A glutamate on a loop of the target, a cytoplasmic protein, lay surrounded by the heavy chain of an antibody Fv. Beside it, the light chain covered a patch of strands and loops bearing arginines, histidines and a leucine. Nothing here was measured: all structures and binding effects were computational predictions.

Target sequence: MRDNDPLVTNPELYTLIFENDRVRVLRYLDHPGDRTAPHSHPDSVMVTLSDFTRRITAGEREVEVDLPAGQARWVAAQQHAGENIGTSRTHSIFIELKEPQPAHLTTPIDTIGPTSH

Starting Fv: VH: DVQLQESGPSLVKPSQTLSLTCSVTGDSITKMRWSWIRKFPGNRLEYMGYVGRRGNTYYNPSLKSRISITRDTSKNQYYLDLNSVTTEDTATYYCANLNLDYWGQGTLVTVSA VL: DIVLTQSPATLSVTPGNSVSLSCRASQSIEDLLHWYQQKSHESPRLLIKFANLLQSGIPSRFSGSGSGTDFTLSINSVETEDFGMYFCQQDDEAPPTFGGGTKLEIK

Folding the sequences together gives this model.
Amino acid sequence: MRDNDPLVTNPELYTLIFENDRVRVLRYLDHPGDRTAPHSHPDSVMVTLSDFTRRITAGEREVEVDLPAGQARWVAAQQHAGENIGTSRTHSIFIELKEPQPAHLTTPIDTIGPTSH
Amino acid sequence: DVQLQESGPSLVKPSQTLSLTCSVTGDSITKMRWSWIRKFPGNRLEYMGYVGRRGNTYYNPSLKSRISITRDTSKNQYYLDLNSVTTEDTATYYCANLNLDYWGQGTLVTVSA
Amino acid sequence: DIVLTQSPATLSVTPGNSVSLSCRASQSIEDLLHWYQQKSHESPRLLIKFANLLQSGIPSRFSGSGSGTDFTLSINSVETEDFGMYFCQQDDEAPPTFGGGTKLEIK
């Protein structure tokens, strides 16, 4: 596993559900006040299983994300750290794609987390 | 390979403070959050609290202000202090990581006059 | 606090037979239910996370099922090493809480 892999950097918060040649599926679970160490995701789909509010930091940039349960959101490949700044747990599923990013993106998609754009 | 070992007295008098040490080997305690759990006679388990990676704490409300969990990163140890004990605090005390997949062997503490 | 009720309190079984252990939560905890084994004079051992995720090194005769309030731990073809206490634990709401346990003993 990579040094910046979520399962290496944040073994308390990420749990491997399964992995095959096409995807790796992780569960993320934390509680109010929890913080992650910096870690990297490849392009992923995140499914929210709880309402949560998070501060996500990449370098000097940060965003606050407030999401209800039952959402499916794109997480473009990024390195970040996060903090649960809400009053409920963060519970989500990450479906990490092993497929390389297409040579040209055809449709812009809003992503979760700070961007360098 | 993470291993945990509890140490401390096996007998404590009522009204005193129960103090236990958990020694962690195989990894730095700064990488995880570390818990105390106890098992009463009759097999009832109670989660007591944790100390986190930044030294932040969570305590079970049932223990109110009687509990303190601290750590010493230079010794790779963390500690339980439970104040004002009564015979109802007689239990086997376990240290464990937050996710409860690494446990110490447990130490029986009897509170008796 | 979320109460977990385990049944039966004691289950007697002849090795080779299969058993199921029940854990019921006082409110929905989704799949945030974990199973532990504790043998005499040993510490608890994590068997299953998130209702059905078998942990590394745990024999495949163990399995878990359920969601919401009703959960089951199943042991196919019980072996002599399986006798001991089994606890469920929830991680949905603080504080984490445990069931009262089921004692699995030889018939």
């Amino acid at each position: 596993m990579r040094d910046n892999d979520p399962l290496v950097t944040n073994p308390e918060l990420y749990t491997l559900i399964f992995e095959n040649d096409r995807v790796r599926v992780l569960r993320y679970l934390d509680h109010p006040g929890d913080r992650t160490a910096p870690h990297s995701h490849p392009d992923s789909v995140m499914v929210t299983l709880s309402d949560f509010t998070r501060r996500i930091t990449a370098g000097e940039r940060e965003v606050e994300v407030d999401l209800p349960a039952g959402q499916a959101r794109w997480v473009a490949a990024q390195q970040h750290a996060g903090e649960n700044i809400g009053t409920s747990r963060t519970h989500s599923i990450f479906i990490e794609l092993k497929e390389p990013q297409p040579a040209h993106l055809t449709t812009p998609i809003d992503t979760i987390g700070p961007t360098s754009h | 390979d993470v291993q945990l070992q509890e140490s401390g007295p096996s007998l404590v008098k009522p009204s005193q403070t129960l103090s236990l040490t958990c020694s962690v080997t195989g990894d730095s305690i700064t990488k995880m959050r570390w818990s105390w759990i106890r098992k009463f006679p009759g097999n009832r388990l109670e989660y007591m609290g944790y100390v986190g990676r930044r030294g932040n704490t969570y305590y079970n409300p049932s223990l109110k202000s009687r509990i303190s969990i601290t750590r010493d990163t230079s010794k790779n140890q963390y500690y339980l202090d439970l104040n004002s004990v009564t015979t109802e605090d007689t239990a086997t005390y376990y240290c464990a990581n937050l996710n409860l997949d690494y446990w110490g062997q447990g130490t029986l503490v009897t509170v008796s006059a | 606090d979320i109460v977990l009720t385990q049944s039966p309190a004691t289950l007697s079984v002849t090795p080779g037979n299969s058993v199921s252990l029940s854990c019921r939560a006082s409110q929905s905890i989704e799949d945030l239910l974990h199973w532990y084994q504790q043998k005499s004079h040993e510490s608890p051992r994590l068997l299953i996370k998130f209702a059905n995720l078998l942990q590394s090194g745990i024999p495949s005769r163990f399995s878990g099922s359920g969601s919401g309030t009703d959960f089951t731990l199943s042991i196919n073809s019980v072996e002599t090493e399986d006798f001991g206490m089994y606890f469920c634990q929830q991680d949905d709401e603080a504080p984490p809480t445990f069931g009262g346990g089921t004692k699995l003993e030889i018939k």

Antibody residues carry the prefix H: or L: for the heavy or light chain, target residues carry none, and numbering is sequential along each chain. At the outset, H:Arg33 and H:Arg53 formed salt bridges with that glutamate, Glu12. L:Glu30 and L:Asp92 paired with Arg89, L:Asp31 paired with Arg27, and L:Phe50 rested against Thr15, Arg27 and Leu29. This design served as the initial running best.

The first mutant combined H:Tyr50 to Asp with L:Phe50 to Tyr, and its predicted affinity was far lower than that of the running best. H:Tyr50, in CDR-H2, had made no stable contact with the target, whereas L:Phe50, in CDR-L2, had covered the strands. The mutant could not be placed reliably on the target, so neither replacement could be singled out.

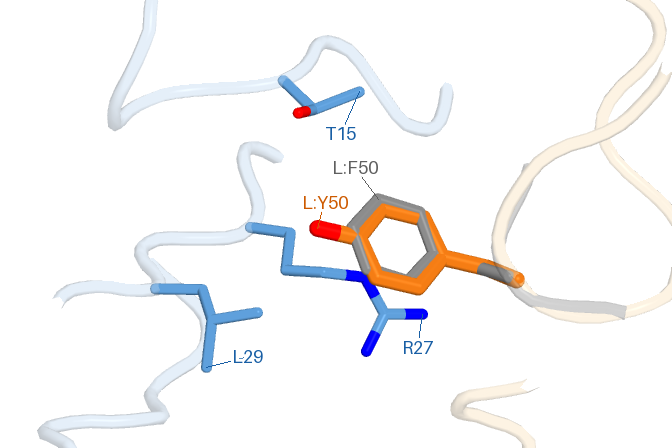
L:Phe50 to Tyr near Thr15, Arg27 and Leu29, with the old side chain gray, the new one orange and target residues blue. Here and below, any dashes link polar atoms that lie close in one sampled model; the description keeps to bonds found in a majority of the models.

Carrying L:Glu30 to Asp and L:Leu32 to Ile in CDR-L1, the binder was predicted to bind better. The shorter acid kept the salt bridge to Arg89, while isoleucine retained the contacts with Arg89 and His91 and also reached Leu29. Elsewhere, L:Asp91 gained a backbone hydrogen bond to His31, and H:Arg53 lost its salt bridge to Glu12. A closer hydrophobic fit may have helped, but the replacements were never tested apart. Both were carried forward in the new running best.

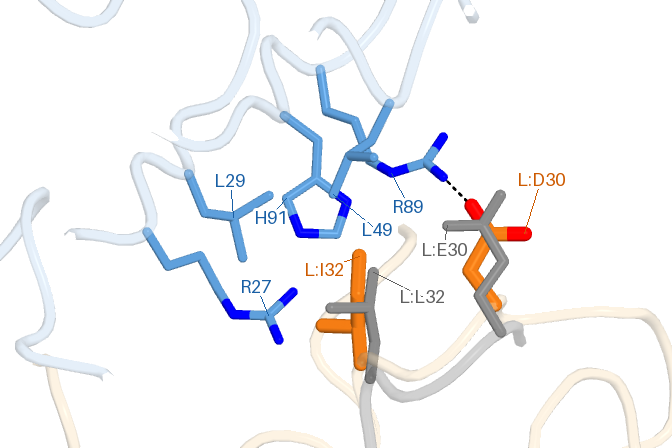
L:Glu30 to Asp and L:Leu32 to Ile near Leu29, Arg89 and His91.

L:Leu53 to Val gave weaker predicted binding than the running best. This CDR-L2 leucine had grazed Thr15, Leu16 and Ile17, which the shorter valine no longer reliably reached, and L:Ile32 lost contact with Arg89. Even light coverage of this strand seemed useful, so leucine stayed.

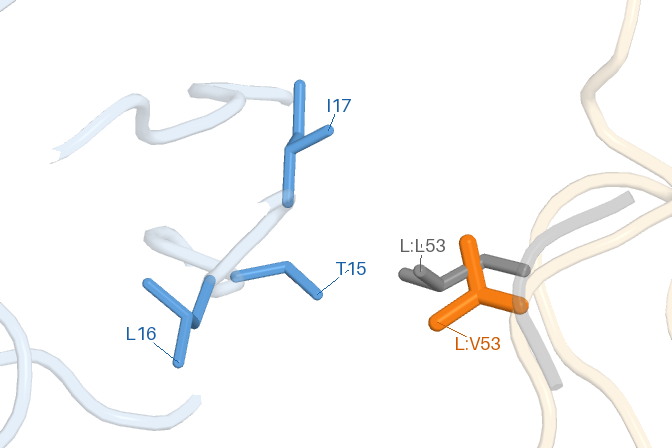
L:Leu53 to Val beside Thr15, Leu16 and Ile17.

Relative to the running best, L:Asp92 to Ser in CDR-L3 was predicted to bind worse. Aspartate had lain against Arg89 and paired with its charge, while serine offered only a backbone hydrogen bond. L:Asp91 picked up a salt bridge to Arg89 but lost its bond to His31, and both L:Asp30 and L:Ile32 let go of the arginine. The neighboring acid apparently could not make up for these losses.

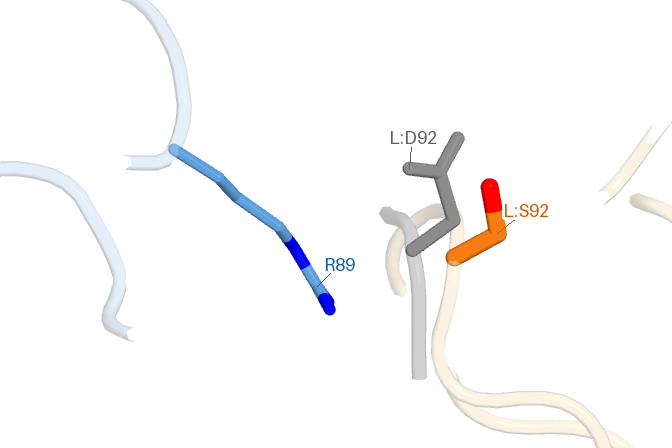
L:Asp92 to Ser beside Arg89.

With L:Phe50 to Leu, predicted affinity fell far below that of the running best. The ring had spanned Thr15, Arg27 and Leu29, and without it the model found no dependable binding arrangement. Leucine is hydrophobic too, so the result suggested a need for the broad, flat face of an aromatic side chain.

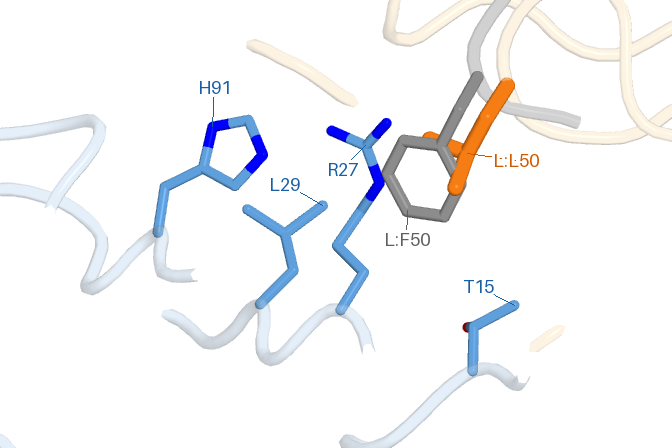
L:Phe50 to Leu near Thr15, Arg27, Leu29 and His91.

Carrying L:Asn52 to Tyr and L:Asp92 to Ser, the binder was expected to bind like the running best. In CDR-L2, tyrosine brushed Ile17 and Arg27, where asparagine had made no lasting contact. Serine again traded the Arg89 salt bridge for a backbone hydrogen bond, and L:Ile32 slipped off Arg89. Since serine alone had been unfavorable, tyrosine may have compensated, but neither replacement was kept.

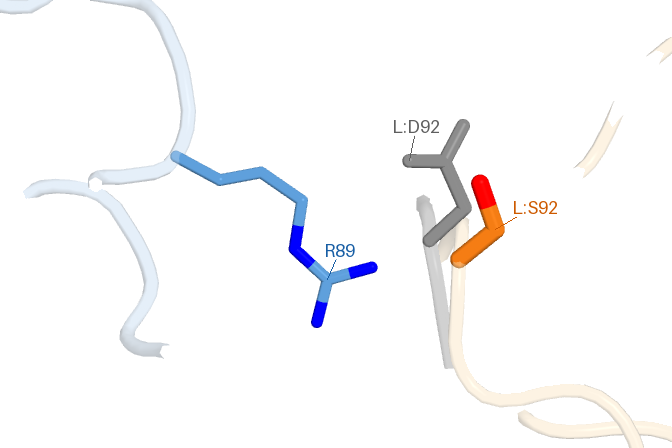
L:Asp92 to Ser, one of the paired replacements, beside Arg89.

L:Ala94 to Arg was predicted to bind more strongly than the running best. The small CDR-L3 alanine had had no consistent partner, whereas arginine lay against His31 and hydrogen-bonded to it. Reaching this loop plausibly outweighed the loss of contact between L:Ile32 and Arg89. The mutant became the running best.

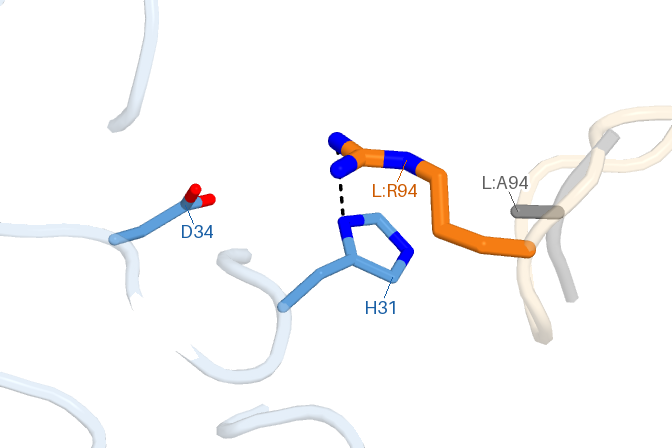
L:Ala94 to Arg near His31 and Asp34.

Relative to this running best, L:Asp31 to Asn was expected to bind about the same. The CDR-L1 salt bridge to Arg27 gave way to glancing contacts with Arg27 and His91. An exposed ion pair can contribute little because water competes for both charges, which may have been the case here. Aspartate was retained.

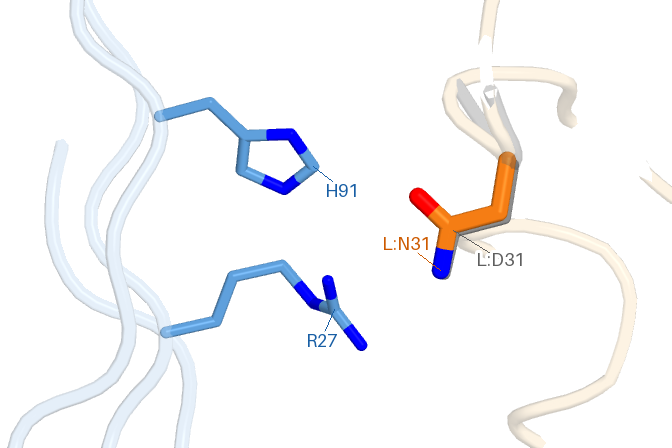
L:Asp31 to Asn near Arg27 and His91.

For L:Phe50 to Met, the computed affinity was far lower than for the running best. Methionine still met Arg27 but left Thr15 and Leu29, while L:Ile32 exchanged its contact with His91 for one with Arg89. Like leucine, this flexible chain seemed a poor substitute for a ring.

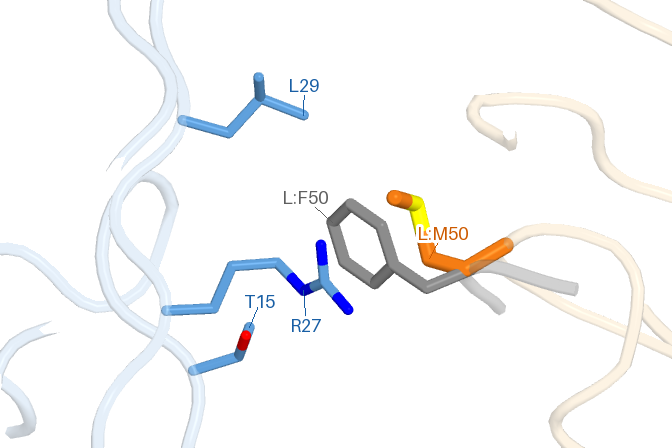
L:Phe50 to Met near Thr15, Arg27 and Leu29.

Carrying L:Arg94 to Ser, the binder was predicted to bind worse than the running best. Serine only skimmed His31, losing both the close fit and the hydrogen bond. H:Asn99 gained a bond to the Pro11 backbone and L:Ile32 returned to Arg89, evidently without making up the difference. Like alanine, serine was probably too short.

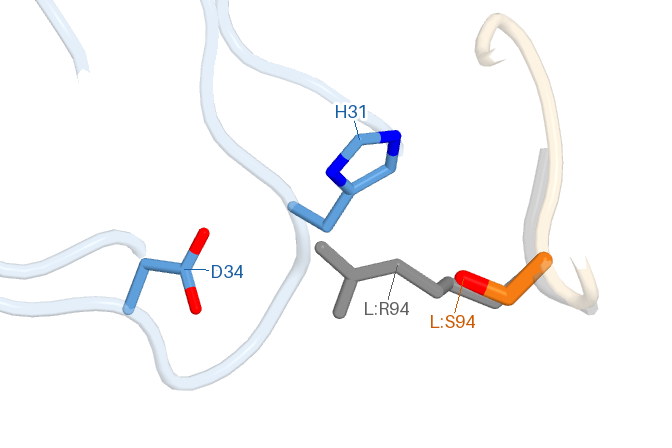
L:Arg94 to Ser near His31 and Asp34.

L:Asp92 to Leu gave far weaker modelled binding than the running best. A backbone hydrogen bond to Arg89 took the place of the salt bridge. L:Asp30 also lost its pairing with Arg89, and L:Asp91 moved its backbone bond there from His31. A nonpolar side chain appeared to disrupt the acidic cluster around the arginine.

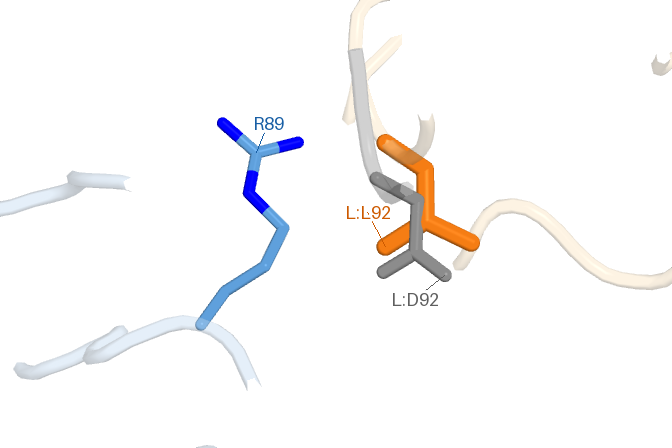
L:Asp92 to Leu beside Arg89.

Relative to the running best, H:Asn99 to Lys in CDR-H3 was predicted to bind about equally well. Asparagine had hydrogen-bonded to the Glu12 backbone. Lysine instead bonded to the backbones of Pro11 and Tyr14 and lay along Glu12 without forming a salt bridge, while H:Arg53 reached the Thr9 backbone. The contacts did not explain why these additions brought no gain, and asparagine stayed.

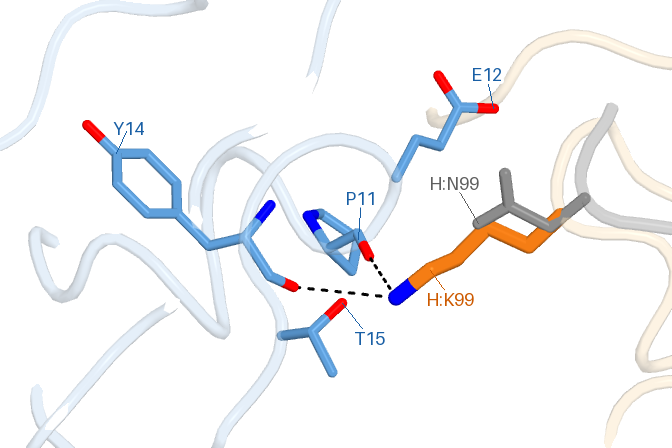
H:Asn99 to Lys near Pro11, Glu12, Tyr14 and Thr15.

The mutant L:Asp92 to Lys had lower predicted affinity than the running best. Lysine made only a backbone hydrogen bond to Arg89, which lost its salt bridges to both this position and L:Asp30. L:Asp91 again shifted from His31 to Arg89, and L:Ile32 left His91. Reversing the charge cost less than leucine had, so simple repulsion was unlikely to be the whole story. Loss of the acid was the common thread.

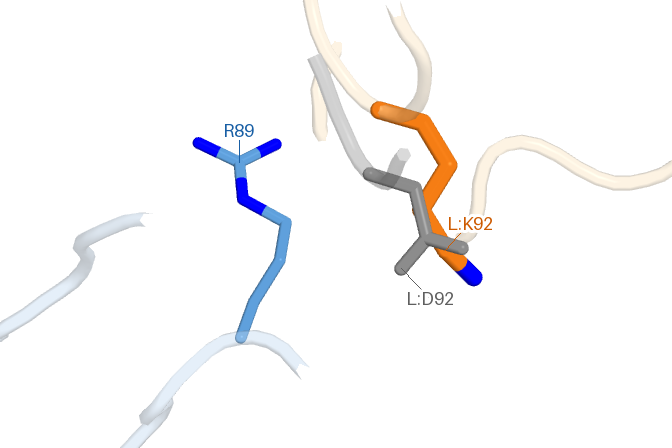
L:Asp92 to Lys beside Arg89.

Carrying L:Asp30 to Trp and L:Asp92 to Gln, the binder was expected to bind far worse than the running best. Both acids had paired with Arg89. Tryptophan now merely grazed Leu49, glutamine hardly met Arg89, and L:Arg94 lost its hydrogen bond to His31. Stripping the arginine of its charged partners was a likely cause, though each replacement's share was unknown.

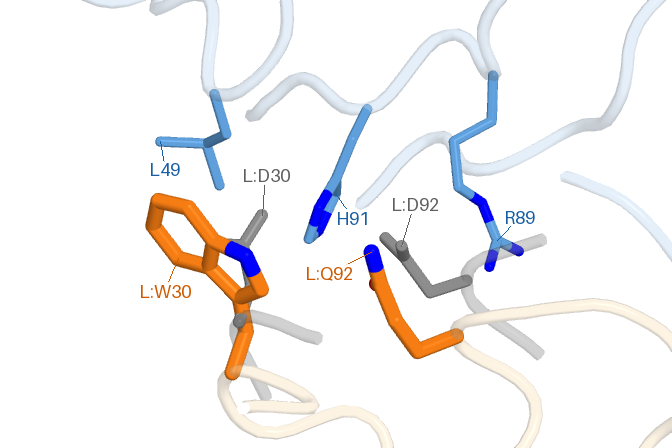
L:Asp30 to Trp and L:Asp92 to Gln near Leu49, Arg89 and His91.

L:Phe50 to Tyr, this time alone, was predicted to be equivalent to the running best. Tyrosine covered Thr15, Arg27 and Leu29 as phenylalanine had, although L:Arg94 lost its hydrogen bond to His31. This supported the need for a ring. It also pointed to H:Tyr50 to Asp as the likelier trouble in the first mutant, though the background had since changed. Phenylalanine stayed.

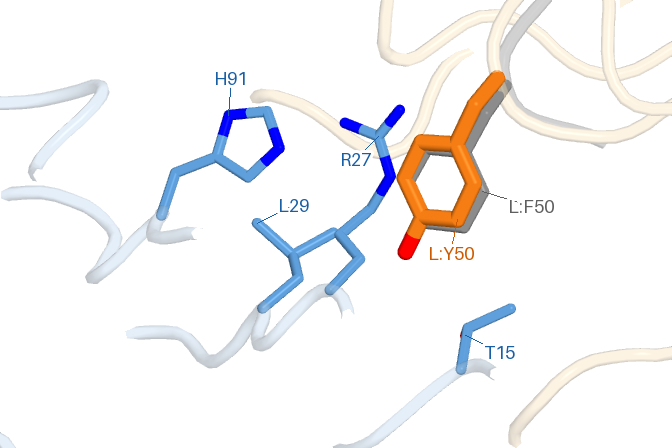
L:Phe50 to Tyr near Thr15, Arg27, Leu29 and His91.

Relative to the running best, L:Arg94 to Leu was predicted to bind better. Leucine stayed against His31 without the hydrogen bond. In the heavy chain, H:Arg54 bonded to the Gly33 backbone, and H:Leu100 settled against Pro11 and Glu12 as H:Met32 and H:Leu98 withdrew from Glu12. Taken with alanine, serine and arginine, this suggested that enough bulk to cover His31 mattered more than charge or hydrogen bonding. Leucine was carried forward.

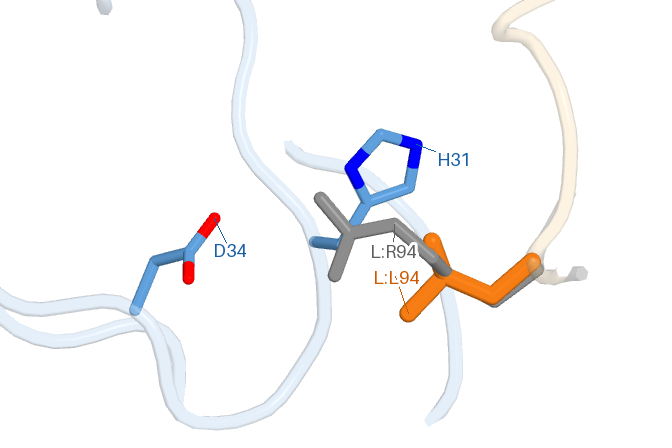
L:Arg94 to Leu near His31 and Asp34.

On this background, L:Asp92 to Ser lowered predicted affinity relative to the running best. Serine gave up the salt bridge and only brushed His31 and Arg89. The new contacts of H:Arg54 and H:Leu100 disappeared, although H:Met32 returned to Glu12 and H:Asn99 bonded to the Pro11 backbone. The acid still appeared to matter and was retained.

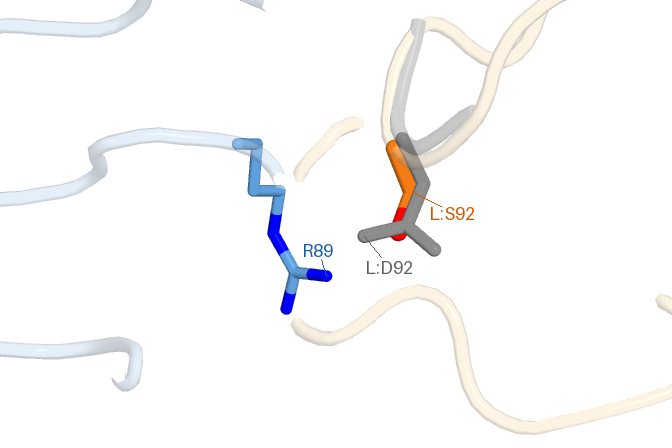
L:Asp92 to Ser beside Arg89.

The overall best design carried L:Glu30 to Asp, L:Leu32 to Ile and L:Ala94 to Leu. It was predicted to bind far better than the start, with a confidently modelled interface.

Final Fv: VH: DVQLQESGPSLVKPSQTLSLTCSVTGDSITKMRWSWIRKFPGNRLEYMGYVGRRGNTYYNPSLKSRISITRDTSKNQYYLDLNSVTTEDTATYYCANLNLDYWGQGTLVTVSA VL: DIVLTQSPATLSVTPGNSVSLSCRASQSIDDILHWYQQKSHESPRLLIKFANLLQSGIPSRFSGSGSGTDFTLSINSVETEDFGMYFCQQDDELPPTFGGGTKLEIK

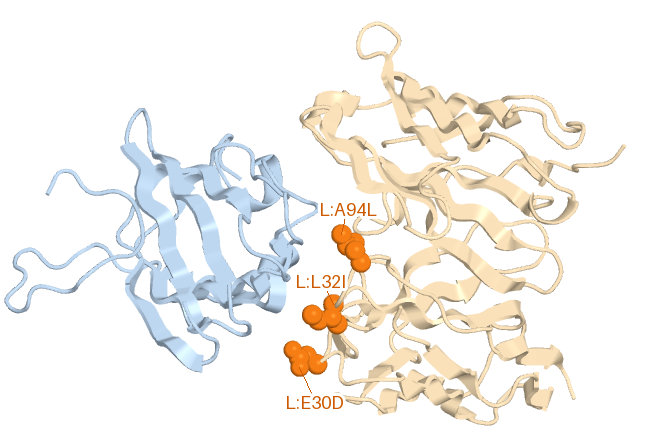
The final complex, with the target pale blue, the binder pale orange and side chains differing from the start as orange spheres.

For this target, the predictions favored an aromatic ring at L:50 across Thr15, Arg27 and Leu29, an aspartate at L:92 against Arg89, and a sizeable side chain at L:94 over His31, with leucine the best of those tried. They also favored L:Asp30 together with L:Ile32, pairing a second acid with Arg89 beside a hydrophobic contact with Leu29 and His91. In the heavy chain, H:Arg33 and H:Arg53 met the charges of Asp34 and Glu12, though neither was varied. L:31 tolerated asparagine and H:99 tolerated lysine. The changes to avoid, by these predictions, were a nonaromatic residue at L:50, removal of the acids around Arg89, shorter side chains at L:53 or L:94 and, less certainly, aspartate at H:50.